A tryptophan sits in a helix of the target, an AraC effector-binding domain-containing protein from Bacillota, one turn from a phenylalanine. Together with nearby strands and loops, this helix forms the site considered here for a nanobody binder of 118 residues.

The target sequence is: MDYRIVEKDPIRLIAKVEQFLNESIDDSSKVKNEIPGFWERSGKTADFDTLKEHALTEDLYGVCAPISKDRDYFDYGIGMLHDGSQIPAGYQIWEVKPTFWAVFPSIGDSPDCIGETWERIFKEFLPGSNYQMLDDTDFELYPAQKEDDLFCEIWIPVMKKLA

The starting nanobody is: EVQLVESGGGLVQPGGSLTLSCAASGFAVEFLNMAWYRQAPGKKRELVAGILNDGSTRYMDSVKGRFTISRDNAKNSVYLQMNSLRAEDTAVYYCAARLNKRVPKKYWGQGTLVTVSS

This is the structural model for those sequences.
């Protein structure tokens, strides 16, 4: 699959952040509409306009923290690049530490392509490359100016495998 | 595509033991959140036990202390050790996997029948 390796300076975001239950062991209706529902709610409120007012660019980030120490929850944020200045109540600064990233284009016209790209990352990339994924923050990048078929980019933190 | 194949079901007496196996292909199980579900006739499918990619486990209350979920990355498999079986444990047991918390899709095996009867 197509990918690129990028070394990136720290990424700072203004973000709206919610906690989500780790769904691996729960199939109840209260957990089924988590992250997609968050995107939907944010689209129905002034969240995107507020982010844009405080952002350096209009690129959107879907940022996913590692599962919490108690393994029940994780944070997910919808955000935009920020300079660290004052932010409105209800939003927070999310710092993503510098690392090497493997970056994958997710090609398609619907969110289903995101899941398909993740499947190929775990099936094709991780077994077949010299890289391992770190247990750290990962994100989707939704460019404000999309090329043709690009839905988003998936950015995963990586390091080279030990020989 | 993830494929899951359950085995180890059968007929067992109350108080007996059984080990279920779930062989995965298409993905390494160390990247998956895995679980066992069961469905008795005429009932909803229910979560029995789960094992997360970090190795942590969860159990429904009625099986705590009797069932143990485990993972073997070298065999790409997940196991459910069932001890002190009761008639109410009779069900078709399904292995399920989820890639990660960002992808809502679950993968299901075909199921293996466990019958606990005198």
């Amino acid at each position: 699959m197509d990918y690129r390796i990028v070394e990136k300076d720290p990424i700072r975001l203004i973000a709206k952040v919610e906690q989500f239950l780790n769904e691996s062991i729960d199939d109840s209706s209260k957990v089924k509409n988590e992250i997609p529902g968050f995107w939907e709610r944010s689209g129905k409120t002034a969240d995107f306009d507020t982010l844009k007012e405080h952002a350096l660019t209009e690129d959107l980030y879907g940022v996913c923290a590692p599962i919490s120490k108690d393994r029940d929850y994780f944070d997910y944020g919808i955000g935009m690049l920020h300079d660290g200045s004052q932010i409105p109540a209800g939003y927070q600064i999310w710092e993503v530490k510098p690392t090497f990233w493997a970056v994958f284009p997710s090609i398609g016209d619907s969110p289903d392509c995101i899941g398909e790209t993740w499947e190929r990352i775990f099936k094709e990339f991780l077994p077949g490359s010299n890289y391992q994924m770190l247990d750290d923050t990962d994100f989707e990048l939704y460019p404000a100016q999309k090329e043709d078929d690009l839905f988003c980019e998936i950015w995963i933190p990586v390091m080279k495998k030990l020989a | 595509e993830v494929q899951l194949v359950e085995s180890g079901g059968g007929l067992v007496q109350p108080g007996g033991s059984l080990t279920l196996s779930c062989a995965a292909s298409g993905f390494a199980v160390e990247f998956l959140n895995m679980a066992w579900y069961r469905q008795a006739p005429g009932k909803k499918r229910e979560l029995v036990a789960g094992i997360l990619n970090d190795g942590s486990t969860r159990y429904m209350d009625s099986v705590k202390g009797r069932f143990t979920i485990s993972r073997d990355n070298a065999k790409n498999s997940v196991y459910l050790q069932m001890n002190s079986l009761r008639a109410e444990d009779t069900a078709v047991y399904y292995c399920a996997a989820r890639l990660n918390k960002r992808v809502p899709k679950k993968y299901w095996g075909q199921g293996t029948l466990v019958t606990v009867s005198s």

Every structure and every statement about binding here comes from computation rather than experiment. Residues are numbered sequentially along each chain, not by an antibody scheme. Each trial makes one or more swaps in the running best, which at first is the starting nanobody.

Trial 1 makes the swap N100H in the binder's CDR3 loop, and the complex with the target is predicted to be more stable. The starting design cannot be placed reliably on the target, so the asparagine has no contacts to compare. With histidine the binder settles into a defined pose, the new ring resting against target F122. A flat ring plausibly offers a better packing surface than a small amide. N100H is carried forward.

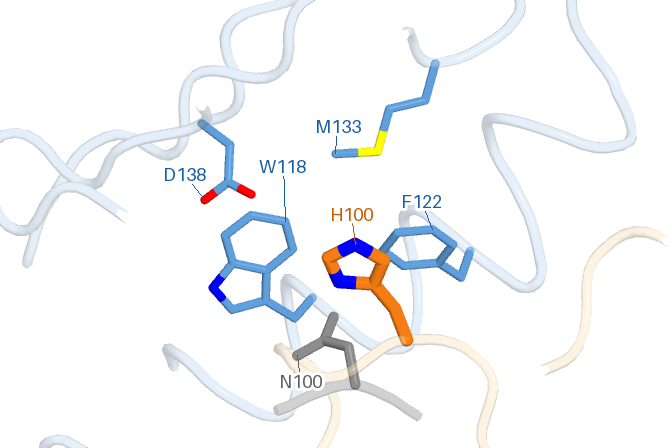
N100H is shown with the old side chain in gray, the new one in orange, and target W118, F122, M133 and D138 in blue. Here and below, any dashes link polar atoms that lie close in one sampled model; the text counts only contacts that most of the models share.

Trial 2 tests R102T, also in CDR3, and the variant is predicted to perform better than the running best. The arginine forms salt bridges with target D138 and E140, hydrogen bonds to the backbone of G62, and lies against C64 and W118. Threonine instead fits against target I35, C64 and Y76, and the pose shifts. Binder F31 gains contact with target F122 and L126, and binder L99 moves from target K123 to E119. Binder H100 leaves target F122, while binder E1 loses a salt bridge to target K123. Salt bridges are evidently not always worth keeping: the compact side chain may let the whole binder sit more favorably. R102T is kept.

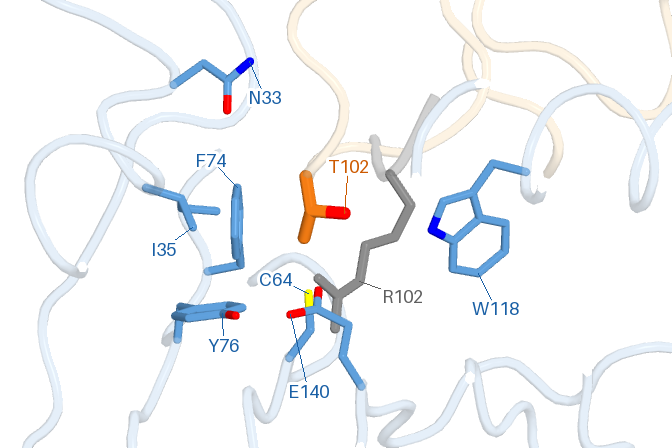
R102T is shown among target I35, C64, Y76, W118 and E140.

Trial 3 combines swaps in CDR1 and CDR2, F31L/R58E, and predicted binding goes down. Leucine at binder position 31 touches target F122 and L126, as the phenylalanine does. At position 58, however, an arginine that packs against target D72 and forms a salt bridge with it gives way to a glutamate near the similarly charged target E23. A new contact between binder L52 and target R71 does not make up the difference. The charge reversal is the likelier cause, although the two swaps are not tested apart. Neither is kept.

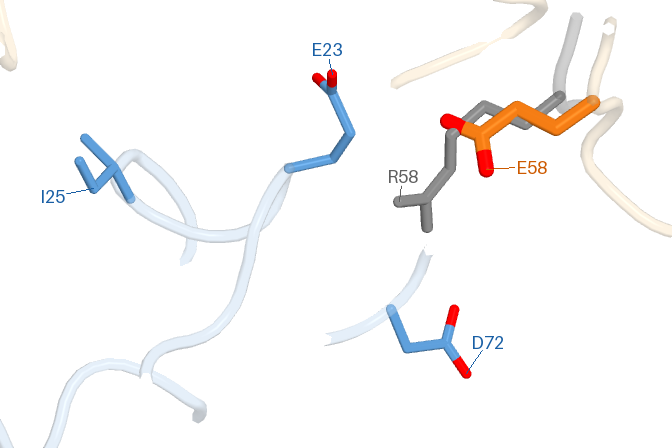
R58E is shown beside target E23, I25 and D72.

Trial 4 introduces H100F, following which the modelled complex is far less stable. In the running best, binder H100 now lies against target W118 and D138 and forms a hydrogen bond with D138. With phenylalanine, no reliable pose emerges. Phenylalanine keeps a flat ring but has no nitrogen to offer a carboxylate, which suggests that this position needs polar character as well as shape. The histidine stays.

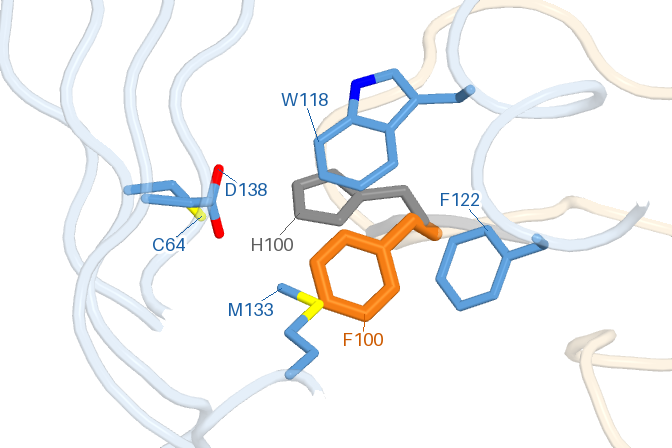
H100F is shown with target C64, W118, F122, M133 and D138.

Trial 5 restores the original residue with H100N, and the variant is expected to perform far worse than the running best. The histidine's contacts with target W118 and D138 again give way to a binder that cannot be placed with confidence. Asparagine can form hydrogen bonds but has no ring, the converse of phenylalanine. Taken together, the two results suggest that histidine suits the site because it supplies both, and it is retained.

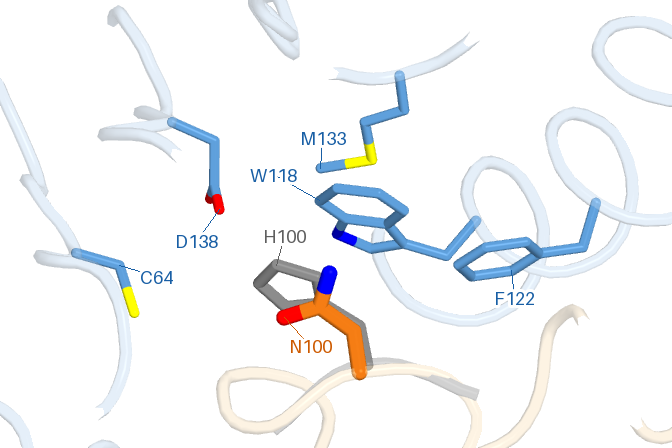
H100N is shown with target C64, W118, F122, M133 and D138.

Trial 6 pairs F31Y/K101P, in CDR1 and CDR3, and computed binding goes up. Tyrosine preserves the contacts of binder position 31 with target F122 and L126 and extends them to M133. The lysine at position 101 runs along target C64, P66, I67 and F74, whereas proline touches only I67 and F74. The tyrosine's longer reach may help, and proline may stiffen CDR3 in a useful shape, but the credit cannot be divided between them. Both swaps enter the running best.

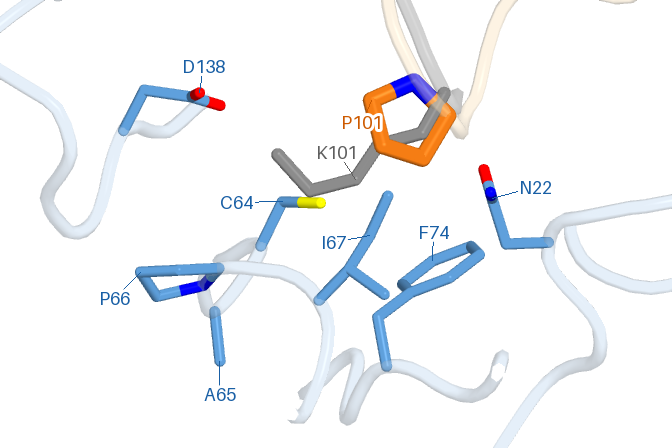
K101P is shown near target C64, P66, I67 and F74.

Trial 7 applies G26D/P101W, again in CDR1 and CDR3, and the complex is predicted to be less stable. Binder G26 only grazes target F122 and K123, while aspartate rests against K123. Tryptophan at position 101 keeps the proline's contacts with target I67 and F74, adds C64 and P66, and hydrogen bonds to the backbone of A65. These richer contacts do not explain the outcome. One possibility is a cost in loop conformation, since glycine and proline both have unusual backbone preferences. Both swaps are discarded.

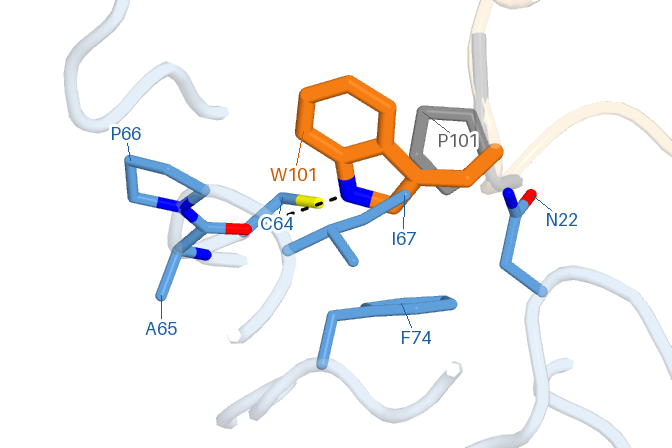
P101W is shown with target C64, A65, P66, I67 and F74.

Trial 8 tests F27Y in CDR1, and in the prediction the variant performs about on par with the running best. Either ring lies against target F122 and K123, so the added hydroxyl appears to matter little. A salt bridge appears elsewhere, between binder D54 and target K69, without a clear overall benefit. The running best keeps F27.

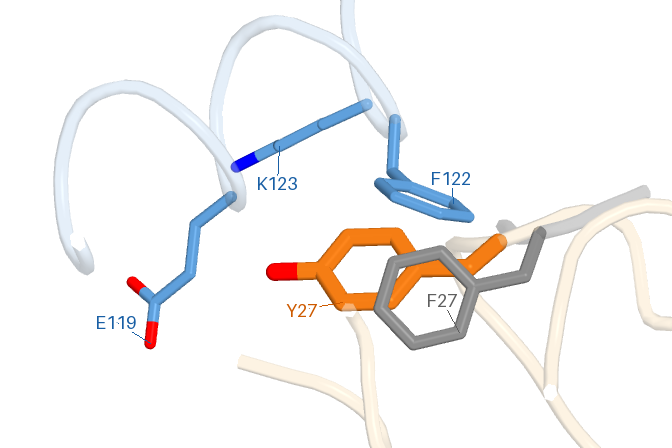
F27Y is shown beside target E119, F122 and K123.

Trial 9 makes the single CDR1 swap Y31M, and predicted binding falls. Methionine still meets target F122 and L126 but lacks the tyrosine's contact with M133. Binder F27 also loses its hold on target F122 and K123, although binder K106 gains a salt bridge with target E23. A flexible hydrophobic chain seems a poor substitute for the broad ring, which may also help to position its CDR1 neighbors. Y31 remains.

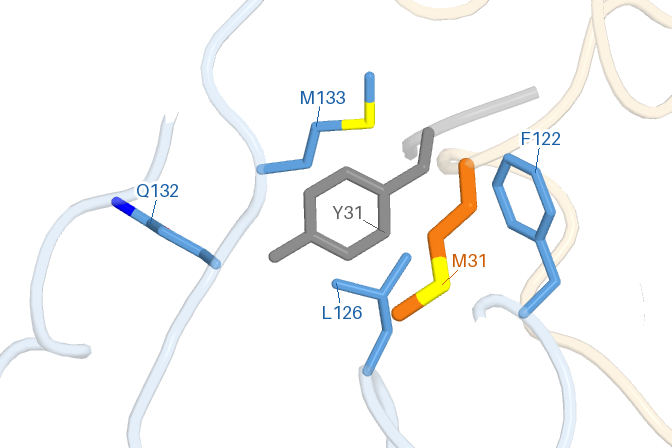
Y31M is shown with target F122, L126, Q132 and M133.

Trial 10 tries Y31P at the same position, leaving the modelled complex less stable. Of the tyrosine's partners, target F122, L126 and M133, proline reaches only F122. It is probably too short to cover this hydrophobic patch, and it also constrains the backbone. As with methionine, the poorer outcome accompanies the loss of target M133, and the tyrosine is retained.

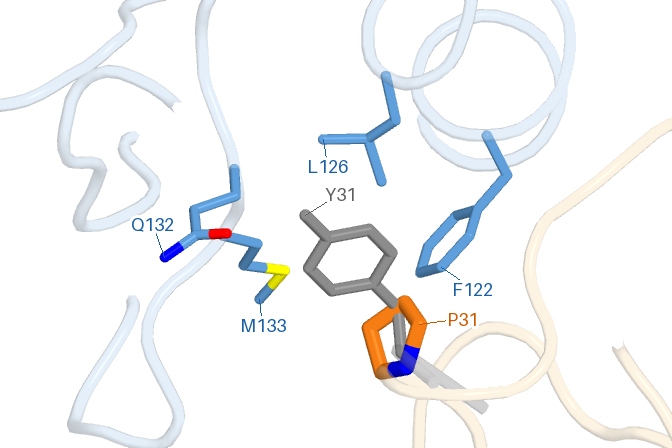
Y31P is shown with target F122, L126, Q132 and M133.

Trial 11 joins R58E/Y107R, in CDR2 and CDR3, and the variant is predicted to fare far worse than the running best. Binder position 58 exchanges its salt bridge with target D72 for a negative charge close to both E23 and D72. Binder Y107 packs against target E119 and hydrogen bonds to it, but arginine there finds no lasting partner, even though its charge complements the glutamate. Binder P104 gains contact with target N33, and binder K106 pairs with target E23, without rescuing the design. R58E has now appeared in two poorer variants, consistent with repulsion from the acidic loops, though the lost tyrosine may contribute here. Neither swap is kept.

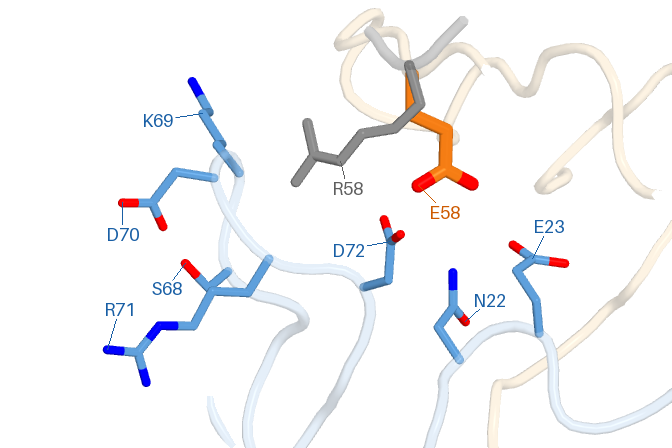
R58E is shown near target E23, S68, K69, R71 and D72.

Trial 12 introduces N33L in the binder's CDR1, and modelled binding rises. The asparagine merely brushes target N22 and I67, whereas leucine packs against I67. The two side chains are similar in size, so the likely gain is chemical: an aliphatic surface now faces the target's isoleucine in place of a polar amide. Because the swap is made alone, the improvement can be assigned to it. N33L is carried forward.

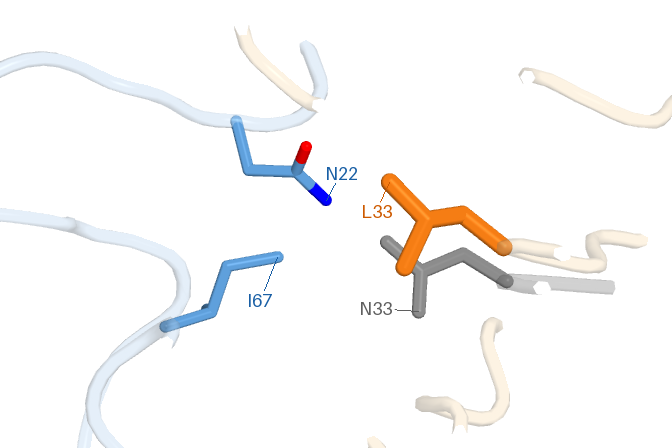
The binder's N33L is shown beside target N22 and I67.

Trial 13 makes L33V/V103D, in CDR1 and CDR3, after which the computed complex is far less stable. Valine at position 33 is shorter than leucine, and the packing against target I67 dwindles to glancing contact with N22 and I67. Binder V103 sits against target G115 and W118, while aspartate loses W118 and hardly reaches G115. A glycine beside a tryptophan offers a largely nonpolar helical surface, with little to repay a carboxylate for shedding water. Both swaps remove packing, so either could contribute, and both are dropped.

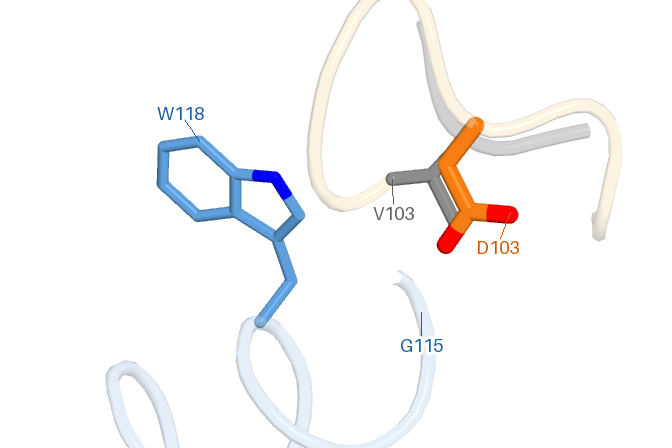
V103D is shown with target G115 and W118.

Trial 14 tests A28L/D54S, in CDR1 and CDR2, and the variant is expected to outperform the running best. Binder A28 has no consistent contact, but leucine reaches target L126 and P127, extending the hydrophobic interface along the helix. Binder D54 forms a salt bridge with target K69 yet also lies near the negative charge of D135. Serine gives up both interactions and only skims D135, while neighboring binder N53 gains a hydrogen bond to that aspartate. Added packing and relief of repulsion are both plausible reasons, and this trial cannot separate them. Both swaps are kept.

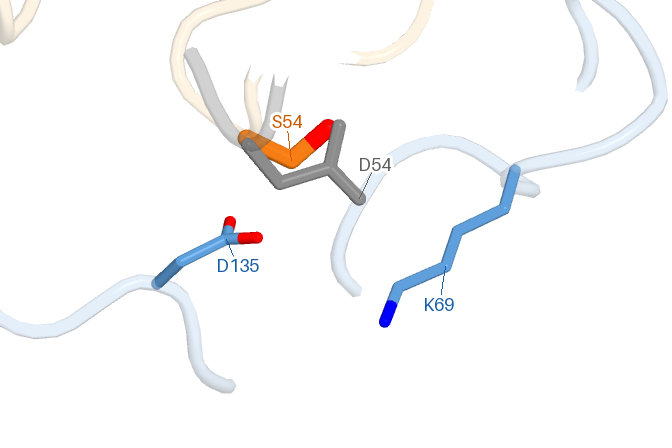
D54S is shown with target K69 and D135.

Trial 15 combines Y31F/L33F within CDR1, and predicted binding goes down. Binder Y31 by now touches target F122, L126, Q132 and M133, and without its hydroxyl the ring retains only F122 and L126. Phenylalanine at position 33 adds target N22 to the leucine's contact with I67, and binder P101 gains target C64. The reduced reach at position 31 fits the methionine and proline results, although the bulkier residue at 33 may also carry a cost. Neither swap is adopted.

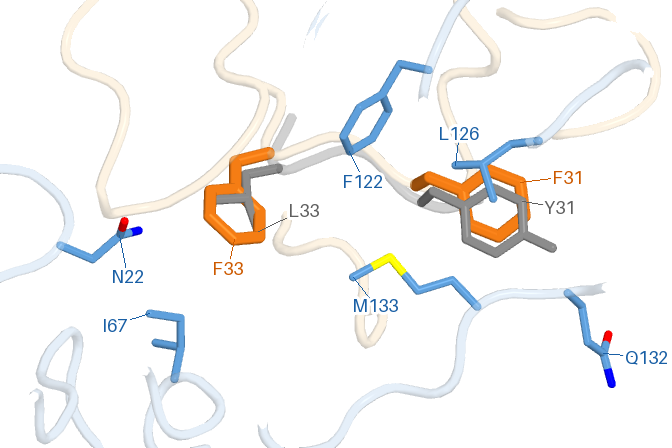
Y31F/L33F is shown with target N22, I67, F122, L126, Q132 and M133.

The best design overall is therefore that of trial 14, carrying A28L/F31Y/N33L/D54S/N100H/K101P/R102T. It is predicted to bind far better than the starting nanobody, and its interface is modelled with confidence.

Its sequence is: EVQLVESGGGLVQPGGSLTLSCAASGFLVEYLLMAWYRQAPGKKRELVAGILNSGSTRYMDSVKGRFTISRDNAKNSVYLQMNSLRAEDTAVYYCAARLHPTVPKKYWGQGTLVTVSS

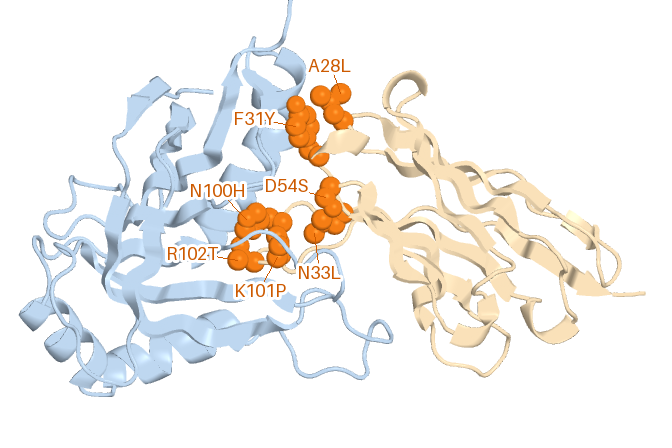
The whole final complex is shown with the target in pale blue, the binder in pale orange, and the side chains that differ from the start as orange spheres.

Against this target, the predictions favor a binder that covers the helix around W118 and F122 with aromatic and aliphatic side chains. Binder F27, L28, Y31 and L32 together cover target F122, K123, L126 and P127. Position 27 accepts phenylalanine or tyrosine, while position 31 does best with a tyrosine that reaches on to target Q132 and M133. From CDR3, the nonpolar L99 and V103 meet target W118. Position 100 favors histidine, which both packs against target W118 and hydrogen bonds to D138. Compact residues follow it, with proline at 101 against target I67 and F74, and threonine at 102 against target I35, C64 and Y76. A leucine at binder position 33 adds to the packing on target I67.

Around this core, the favored design answers the target's acidic residues with positive charges and hydrogen bond donors. Binder R58 pairs with target D72, binder R98 and Y37 with target E23, binder K105 and Y107 with target E119, and binder N53 with target D135. Single swaps argue against phenylalanine or asparagine at binder position 100, arginine at 102, methionine or proline at 31, and asparagine at 33. With less certainty, because the swaps come in pairs, the predictions also favor avoiding tryptophan at 101, arginine at 107, and acidic side chains at 54, 58 and 103, where they face the target's own carboxylates or its nonpolar helical surface.